# Substitutions in a nanobody against a bacterial helix-turn-helix protein

The target is a bacterial helix-turn-helix type 11 domain-containing protein, possibly just one domain of it.

Target sequence: MQIQREENRKLHGTKEMTKEMTKEMNSAIKMLMKENPMISASEIAKILSVSAESVRYRIKIMKRAGEIQRKGSTKKGRWEIMT

Its site is mostly helical, with nonpolar residues such as A28, M31, L32 and I47, charged ones such as E24, E35, E43 and K46, and a loop carrying N36. The binder is a 120-residue nanobody.

Starting sequence: QVQLQESGGGLVQPGGSLRLSCAASGSLSKFSVFGWYRQAPGKQREQVATILSDGFTLYADSVKGRFTISRDNAKNTVYLQMNSLKPEDTAVYYCNAYRLGRGRPSEESWGQGTQVTVSS

Here is the predicted structure of the unmutated complex.
Amino acid sequence: MQIQREENRKLHGTKEMTKEMTKEMNSAIKMLMKENPMISASEIAKILSVSAESVRYRIKIMKRAGEIQRKGSTKKGRWEIMT
Amino acid sequence: QVQLQESGGGLVQPGGSLRLSCAASGSLSKFSVFGWYRQAPGKQREQVATILSDGFTLYADSVKGRFTISRDNAKNTVYLQMNSLKPEDTAVYYCNAYRLGRGRPSEESWGQGTQVTVSS
């Protein structure tokens, strides 16, 4: 049953993340933002071998939750890790 | 610029183990991300394992639970411990180091590769 659910998610073209995978991805994104506060979602996605869409979605959620914020303009802004 | 040299590849039977090493010619502290990639004949190069400066690791689904990436900053070396090897793991394995840029392009370094062959 567990194996079948994973295969079905792949067949739908969007992999649903577990709670643990989400924590790991959030932590990795924050770590990369600490190393380069001007890092783009595209570069994060390349480094983590995930889609840029997934990274942007995680960033959106973390911003909404107050865990990160973008300081400055859209193109020249930088990330701050709030906790 | 850092230069990377892989070692530890070879021929091994299914179920066997190998440890790959990636020695750096300079300090690893300048680099934020290290990875192992592999390319089998006729296939695209794929990510195998990645380790970030804080110790966070990420693995391809096909190797989770069997492979472990680690680094030893004192020895300027990154390792890939490969257990329970399968014929599907046969490939040239490449080490990669990635230095994040600050307002300029990131820098990337690749090793020349080491062959791993898993065969009866």

Numbering is sequential along each chain. Every structure and outcome here is predicted by computer, and no binding has been measured. Each trial is compared with the working design, the best so far, which changes only when a trial improves on it.

## Trial 1: S32A and L100V

Binder S32, in CDR1, hydrogen-bonds to and rests against target E35, while L100, in CDR3, lies against target E35 and N36. What happens when both are trimmed?

Computed binding goes down, and the variant has no reliable pose. Alanine lacks serine's hydroxyl and valine has less reach than leucine, so either substitution could be responsible.

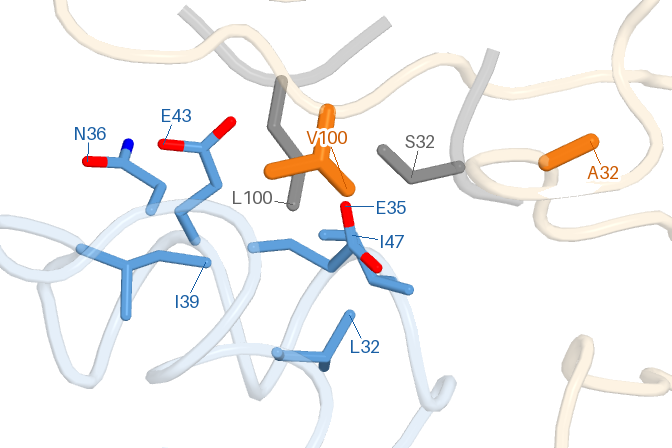
S32A and L100V near target L32, E35 and N36, with old side chains in gray, new ones in orange and target residues in blue. In every panel, a dashed line is a polar contact in that particular model; the description keeps to bonds found in a majority of the models.

## Trial 2: G103H

Binder G103, in CDR3, has no steady contact with the target. What does a histidine ring do here?

Predicted affinity is about the same. H103 finds no lasting partner either, which suggests that the loop has room for the ring but no use for it.

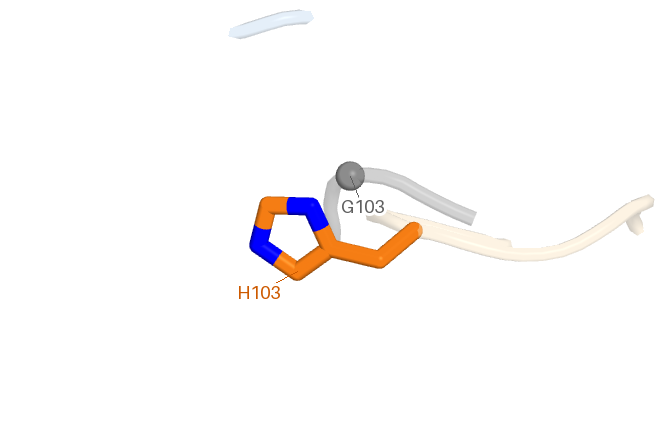
G103H, with no target residue close enough to draw.

## Trial 3: R104L

Next along CDR3, R104 also makes no consistent target contact. Does exchanging its positive charge for nonpolar leucine matter?

Computed binding hardly moves. Leucine likewise stays clear of the target, so this side chain probably contributes little to the interface.

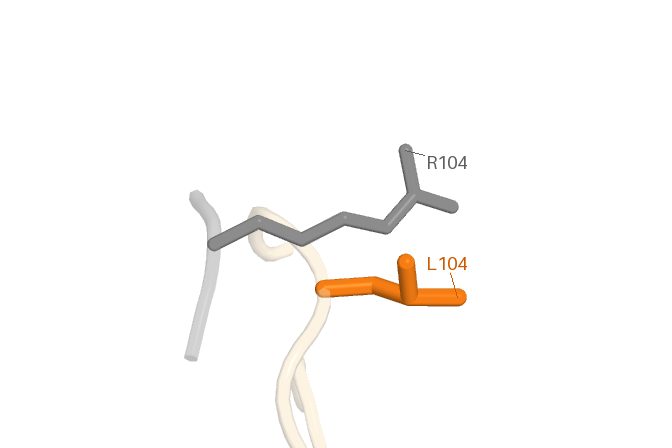
R104L, with the old binder laid onto the new pose and no target residue within drawing range.

## Trial 4: G101Y

The backbone of binder G101, in CDR3, hydrogen-bonds to target N36. How does the design respond to tyrosine here?

The substitution is computed to be strongly unfavorable, and no dependable pose emerges. A bulky ring might disturb the loop that presents the backbone to N36, but there are no contacts to confirm this.

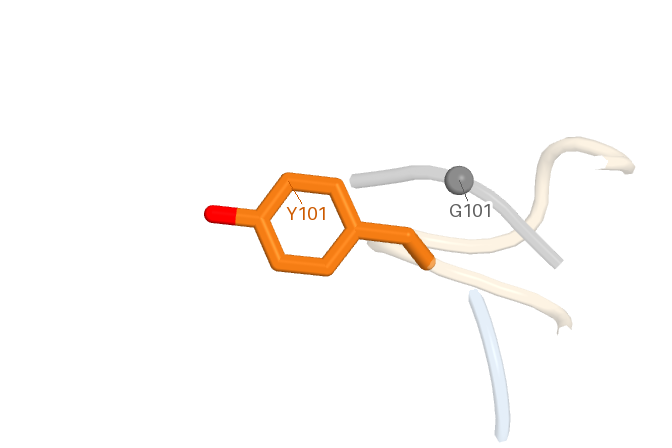
G101Y, with the variant laid onto the earlier design's pose and no target residue near enough to show.

## Trial 5: F56H and G101D

Binder F56, in CDR2, sits against target E24 and A28, and G101 bonds to target N36. What comes of making both more polar?

Predicted affinity is essentially unchanged. H56 leans on target S27 instead, and D101 only grazes N36. Binder L58 picks up target E24, while binder Y98 and L100 lose packing against E43 and N36, respectively. Gains and losses may cancel.

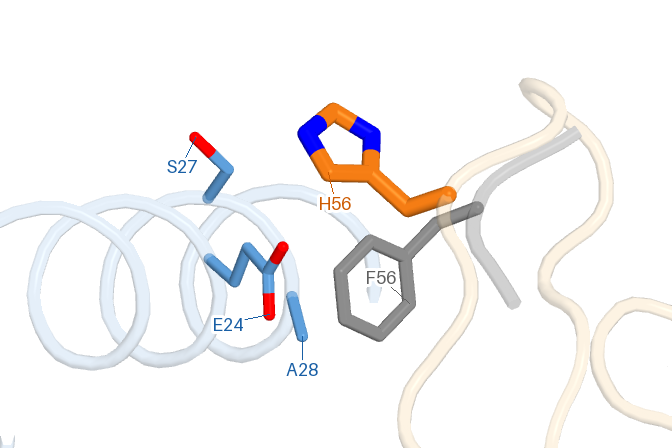
F56H beside target E24, S27 and A28.

## Trial 6: F56T

What if the F56 ring, lying against target E24 and A28, gives way to a small threonine?

Computed binding goes up, and F56T enters the working design. T56 keeps the contact with A28, while binder L58 now reaches target E24 and binder K64 reaches target M21. The smaller residue may let this flank of the nanobody settle against the helix.

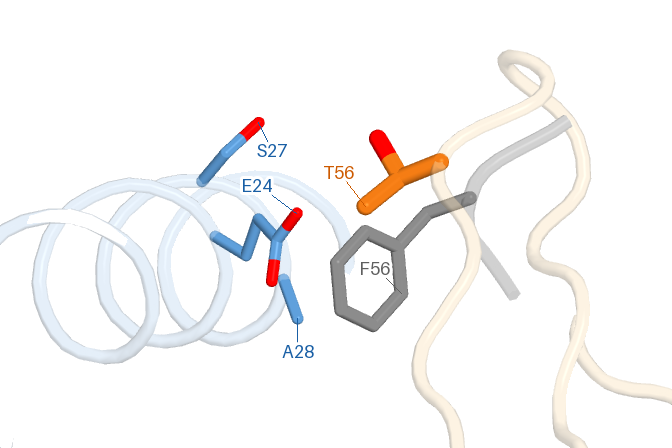
F56T with target E24, S27 and A28.

## Trial 7: S32G and G101E

Binder S32 hydrogen-bonds to target E35, and G101 to target N36. What follows from removing the first side chain and adding an acidic one at the second position?

Predicted affinity is far lower. Neither new residue holds a steady contact, the pose shifts, and binder L52, L58 and K64 lose target L32, E24 and M21, respectively. The missing hydroxyl and the added charge near E35 are both plausible causes.

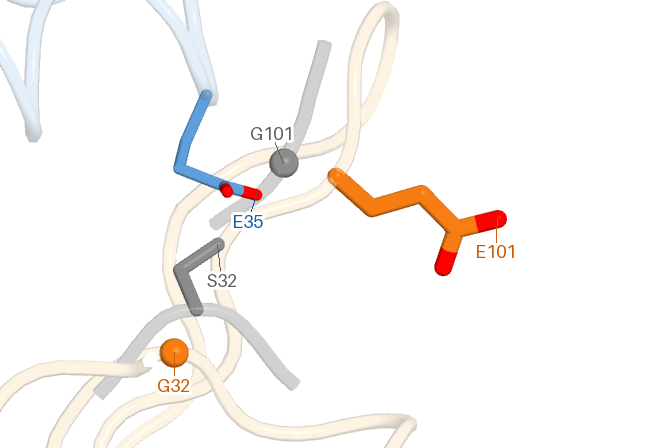
S32G and G101E, shown with target E35.

## Trial 8: L52R

Binder L52, in CDR2, nestles against target A28, M31 and L32. How does arginine fare in its place?

Computed binding goes down sharply, leaving no trustworthy pose. The likely reason is that arginine brings a charge onto a nonpolar patch, where little can repay the cost of shedding its water.

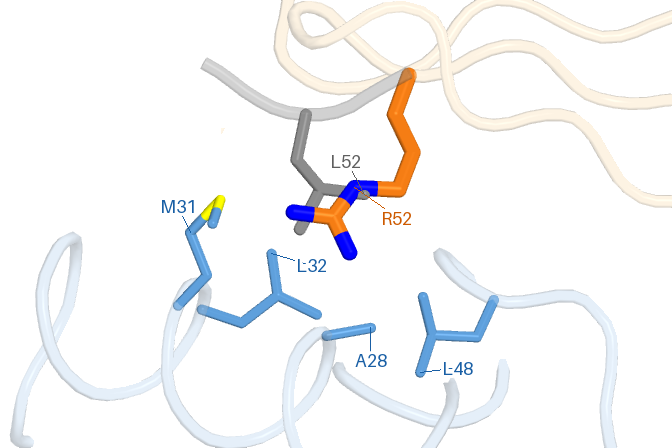
L52R among target A28, M31, L32 and L48.

## Trial 9: S32W

What is the effect of tryptophan in place of binder S32, the hydrogen-bond partner of target E35?

It is computed to be highly unfavorable. W32 makes no stable contact and the pose moves. Binder Y98 gains target K46, but binder V33, L52 and L58 lose target I47, A28 and E24, respectively. The large ring probably cannot fit where the hydroxyl did.

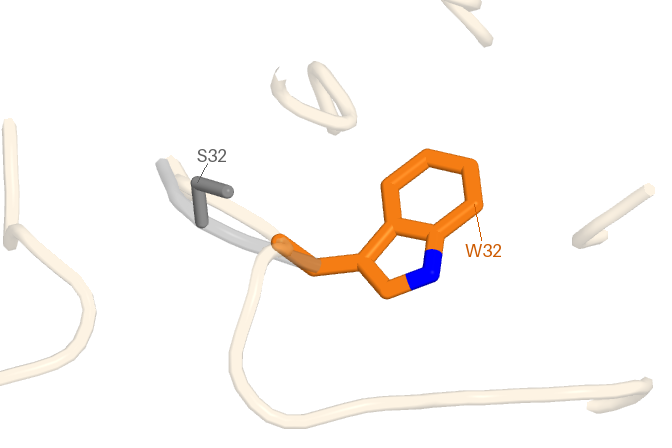
S32W, with the old binder laid onto the new pose and no target residue close enough to draw.

## Trial 10: V33A and Y98H

Binder V33, in CDR1, and Y98, in CDR3, both press on target I47, and Y98 also touches and hydrogen-bonds to target E43. What do smaller residues do at both positions?

Predicted affinity is lower. A33 only brushes I47, and H98 keeps I47 but loses E43. Binder L52 and K64 also lose target L32 and M21. Thinner cover over I47 may be the cause, though the two substitutions cannot be separated.

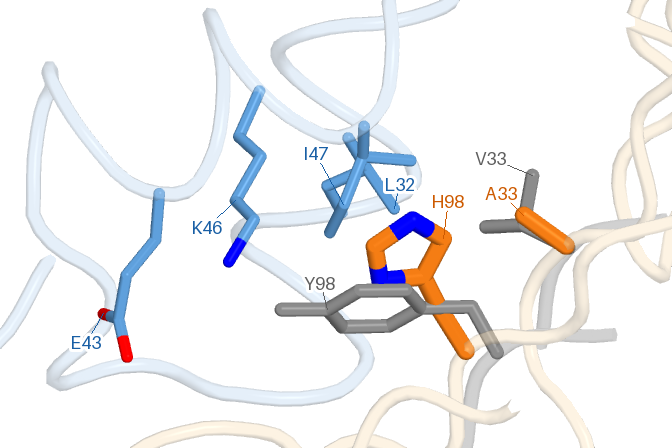
V33A and Y98H near target L32, E43, K46 and I47.

## Trial 11: Y98E

Suppose binder Y98, which spans target E43 and I47, becomes glutamate. Which way does the prediction go?

Computed binding goes down steeply, and the model settles on no convincing pose. Glutamate removes the ring from I47 and would put a negative charge beside E43, and both effects probably hurt.

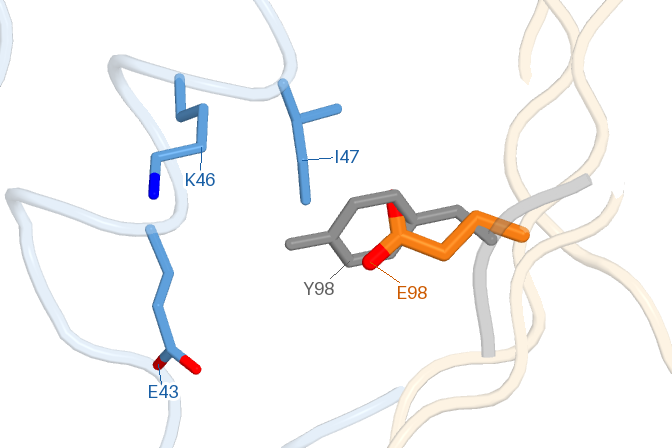
Y98E beside target E43, K46 and I47.

## Trial 12: L100K

In the working design, binder L100 contacts target L32, E35, N36 and I39. How does lysine do among these mixed neighbors?

The change is computed to be unfavorable. K100 scarcely reaches E35 and forms no salt bridge. The pose shifts, with binder Y98 trading target E43 for K46 and binder S106 gaining a backbone hydrogen bond to E43. Nonpolar packing seems to matter more here than an opposite charge nearby.

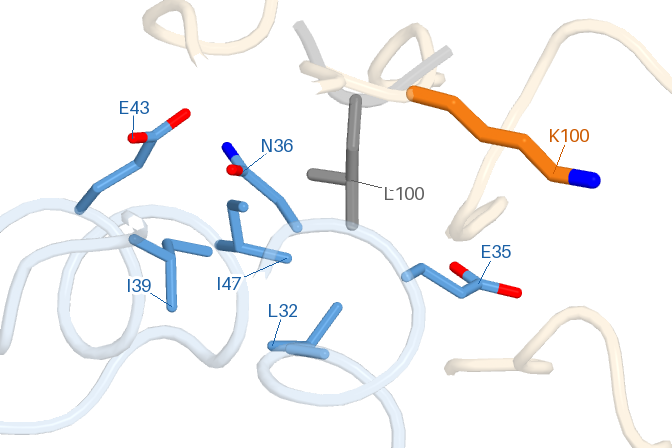
L100K amid target L32, E35, N36 and I39.

## Trial 13: L52M

Binder L52 covers target A28, M31 and L32. What difference does a longer, flexible methionine make?

Predicted affinity stays about level. M52 keeps those contacts and extends to target L48, while binder Y98 lets go of target E43. The patch apparently accepts another pliable nonpolar side chain.

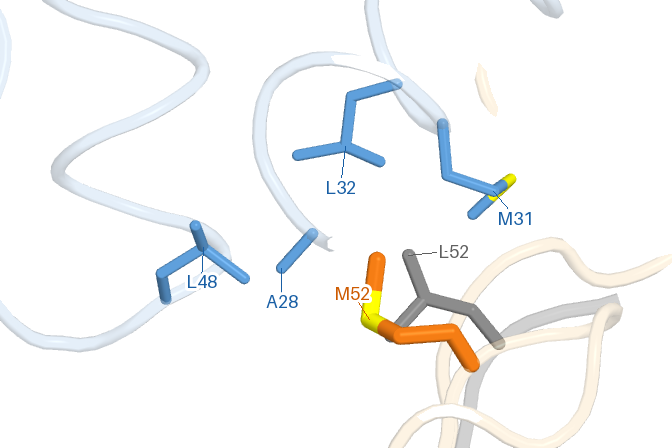
M52 from the L52M substitution, with target A28, M31, L32 and L48.

## Trial 14: L52F

And what if L52, on the same target A28, M31 and L32, becomes phenylalanine?

Computed binding goes down. F52 keeps these contacts and adds target L48, but binder L58, K64 and L100 lose target L48, M21 and I39, respectively. Methionine also reached L48, so the trouble may be the rigid ring displacing its neighbors.

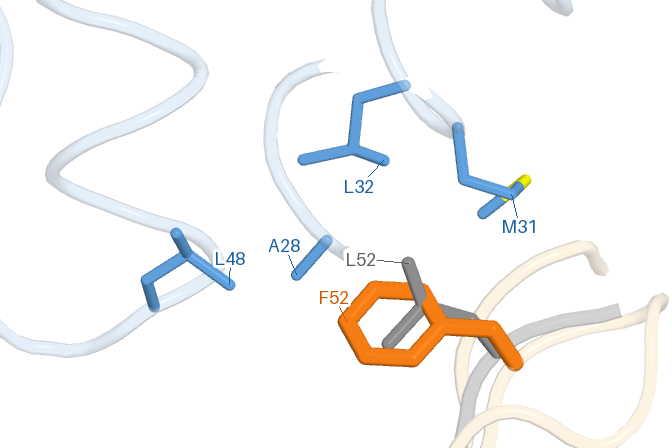
L52F against target A28, M31, L32 and L48.

## Trial 15: G101R

Binder G101 meets target N36 through a backbone hydrogen bond. What does arginine bring to this position?

Predicted affinity is higher, so G101R joins the working design. R101 keeps the bond, and binder S106 gains a backbone hydrogen bond to target E43, while binder Y98 loses E43 and L100 loses target I39. The arginine side chain has no evident partner, and the contacts do not explain why it outperforms tyrosine.

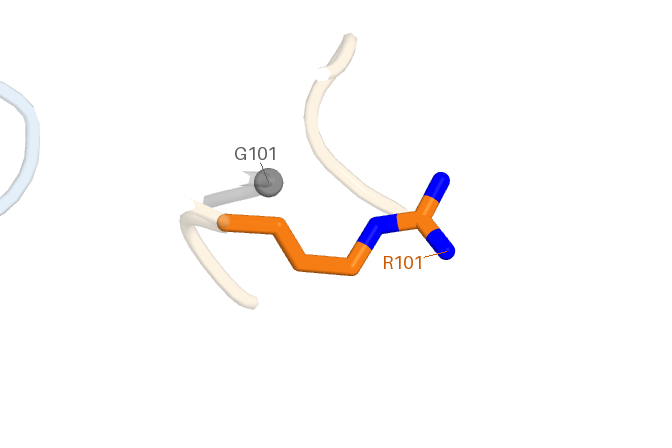
G101R, with no target residue within drawing range.

## Trial 16: L100V

Binder L100 now lies against target L32 and E35. What does valine do when introduced alone?

The substitution is computed to be roughly neutral. V100 keeps E35 but loses L32, and the salt bridge from binder E108 to target K46 disappears. This points toward S32A as the culprit in trial 1, although the working design has changed since then.

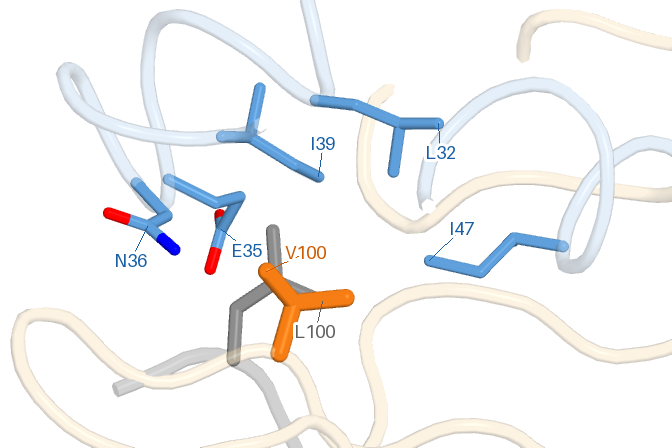
L100V near target L32, E35, N36 and I39.

## Trial 17: L100F

What happens if L100, resting on target L32 and E35, grows into phenylalanine?

Predicted affinity is much lower. F100 keeps both and adds target N36, I39 and I47, and binder S32 gains packing on E35. However, binder L52 loses target L32, and L58 loses target M25. The ring may wedge CDR2 away from its helix, so wider contact at one position can cost the interface as a whole.

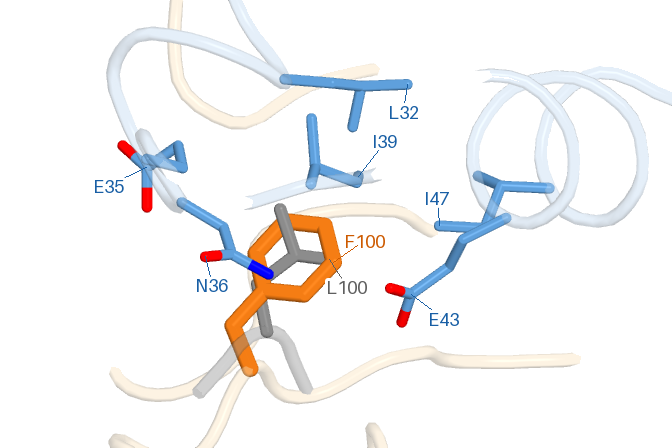
L100F among target L32, E35, N36, I39 and I47.

## Trial 18: T57I and S106A

Binder T57, in CDR2, only skims target E24, while S106, in CDR3, hydrogen-bonds to target E43 through both backbone and side chain. What results from replacing both with nonpolar residues?

Computed binding goes up, and the working design takes both substitutions. I57 still only skims E24, and A106 keeps the backbone bond. At target E35, binder S32 gains packing and S53 loses its hydrogen bond. These contacts do not explain the gain, and neither substitution can be credited alone.

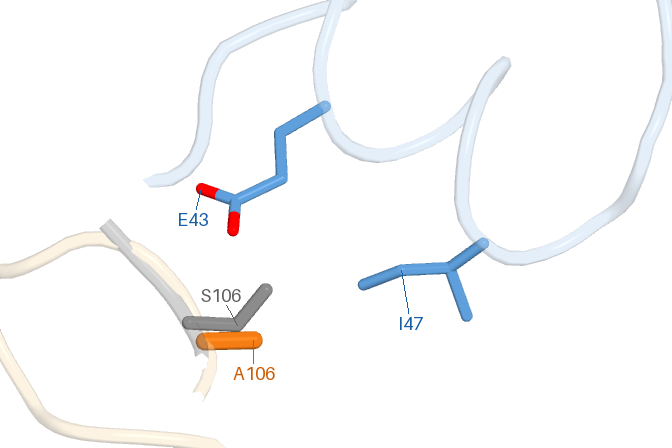
S106A beside target E43 and I47.

## Trial 19: L58I

Binder L58, in CDR2, touches target E24, M25 and L48. Does moving its branch point, by changing to isoleucine, matter?

Predicted affinity is about unchanged, and leucine stays. I58 retains only M25, suggesting that the other contacts add little.

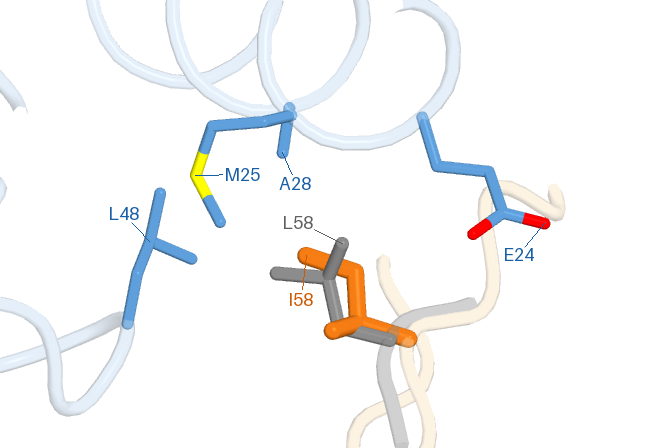
L58I with target E24, M25, A28 and L48.

## What this target wants from a binder

The best design comes from trial 18 and carries F56T, T57I, G101R and S106A. Its predicted affinity is far higher than the starting design's, and its modelled interface is confident.

Final sequence: QVQLQESGGGLVQPGGSLRLSCAASGSLSKFSVFGWYRQAPGKQREQVATILSDGTILYADSVKGRFTISRDNAKNTVYLQMNSLKPEDTAVYYCNAYRLRRGRPAEESWGQGTQVTVSS

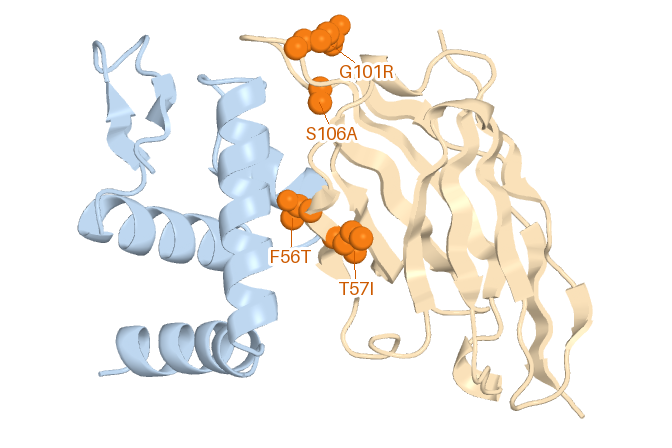
The whole final complex, with the target in pale blue, the binder in pale orange and side chains that differ from the start as orange spheres.

The predictions favor a nonpolar center of moderate bulk. Binder position 52 suits leucine or methionine against target A28, M31 and L32, and position 100 suits leucine or valine beside target E35. Binder V33 and Y98 cover target I47, and Y98's hydrogen bond to E43 appears dispensable. Along the helix, threonine is preferred to phenylalanine at 56, where it ends up hydrogen-bonding to target S27, and leucine or isoleucine serves at 58.

Around that center, the predictions favor keeping binder S32 for its hydrogen bond to target E35. They also favor arginine at 101 and the pairing of I57 with A106, with the backbones of 101, 103 and 106 bonding to target N36 or E43. The side chains at 103 and 104 seem to matter little.

The substitutions to avoid, by these predictions, are aromatic rings at 32, 52, 100 and 101, positive charges at 52 and 100, and glutamate at 98.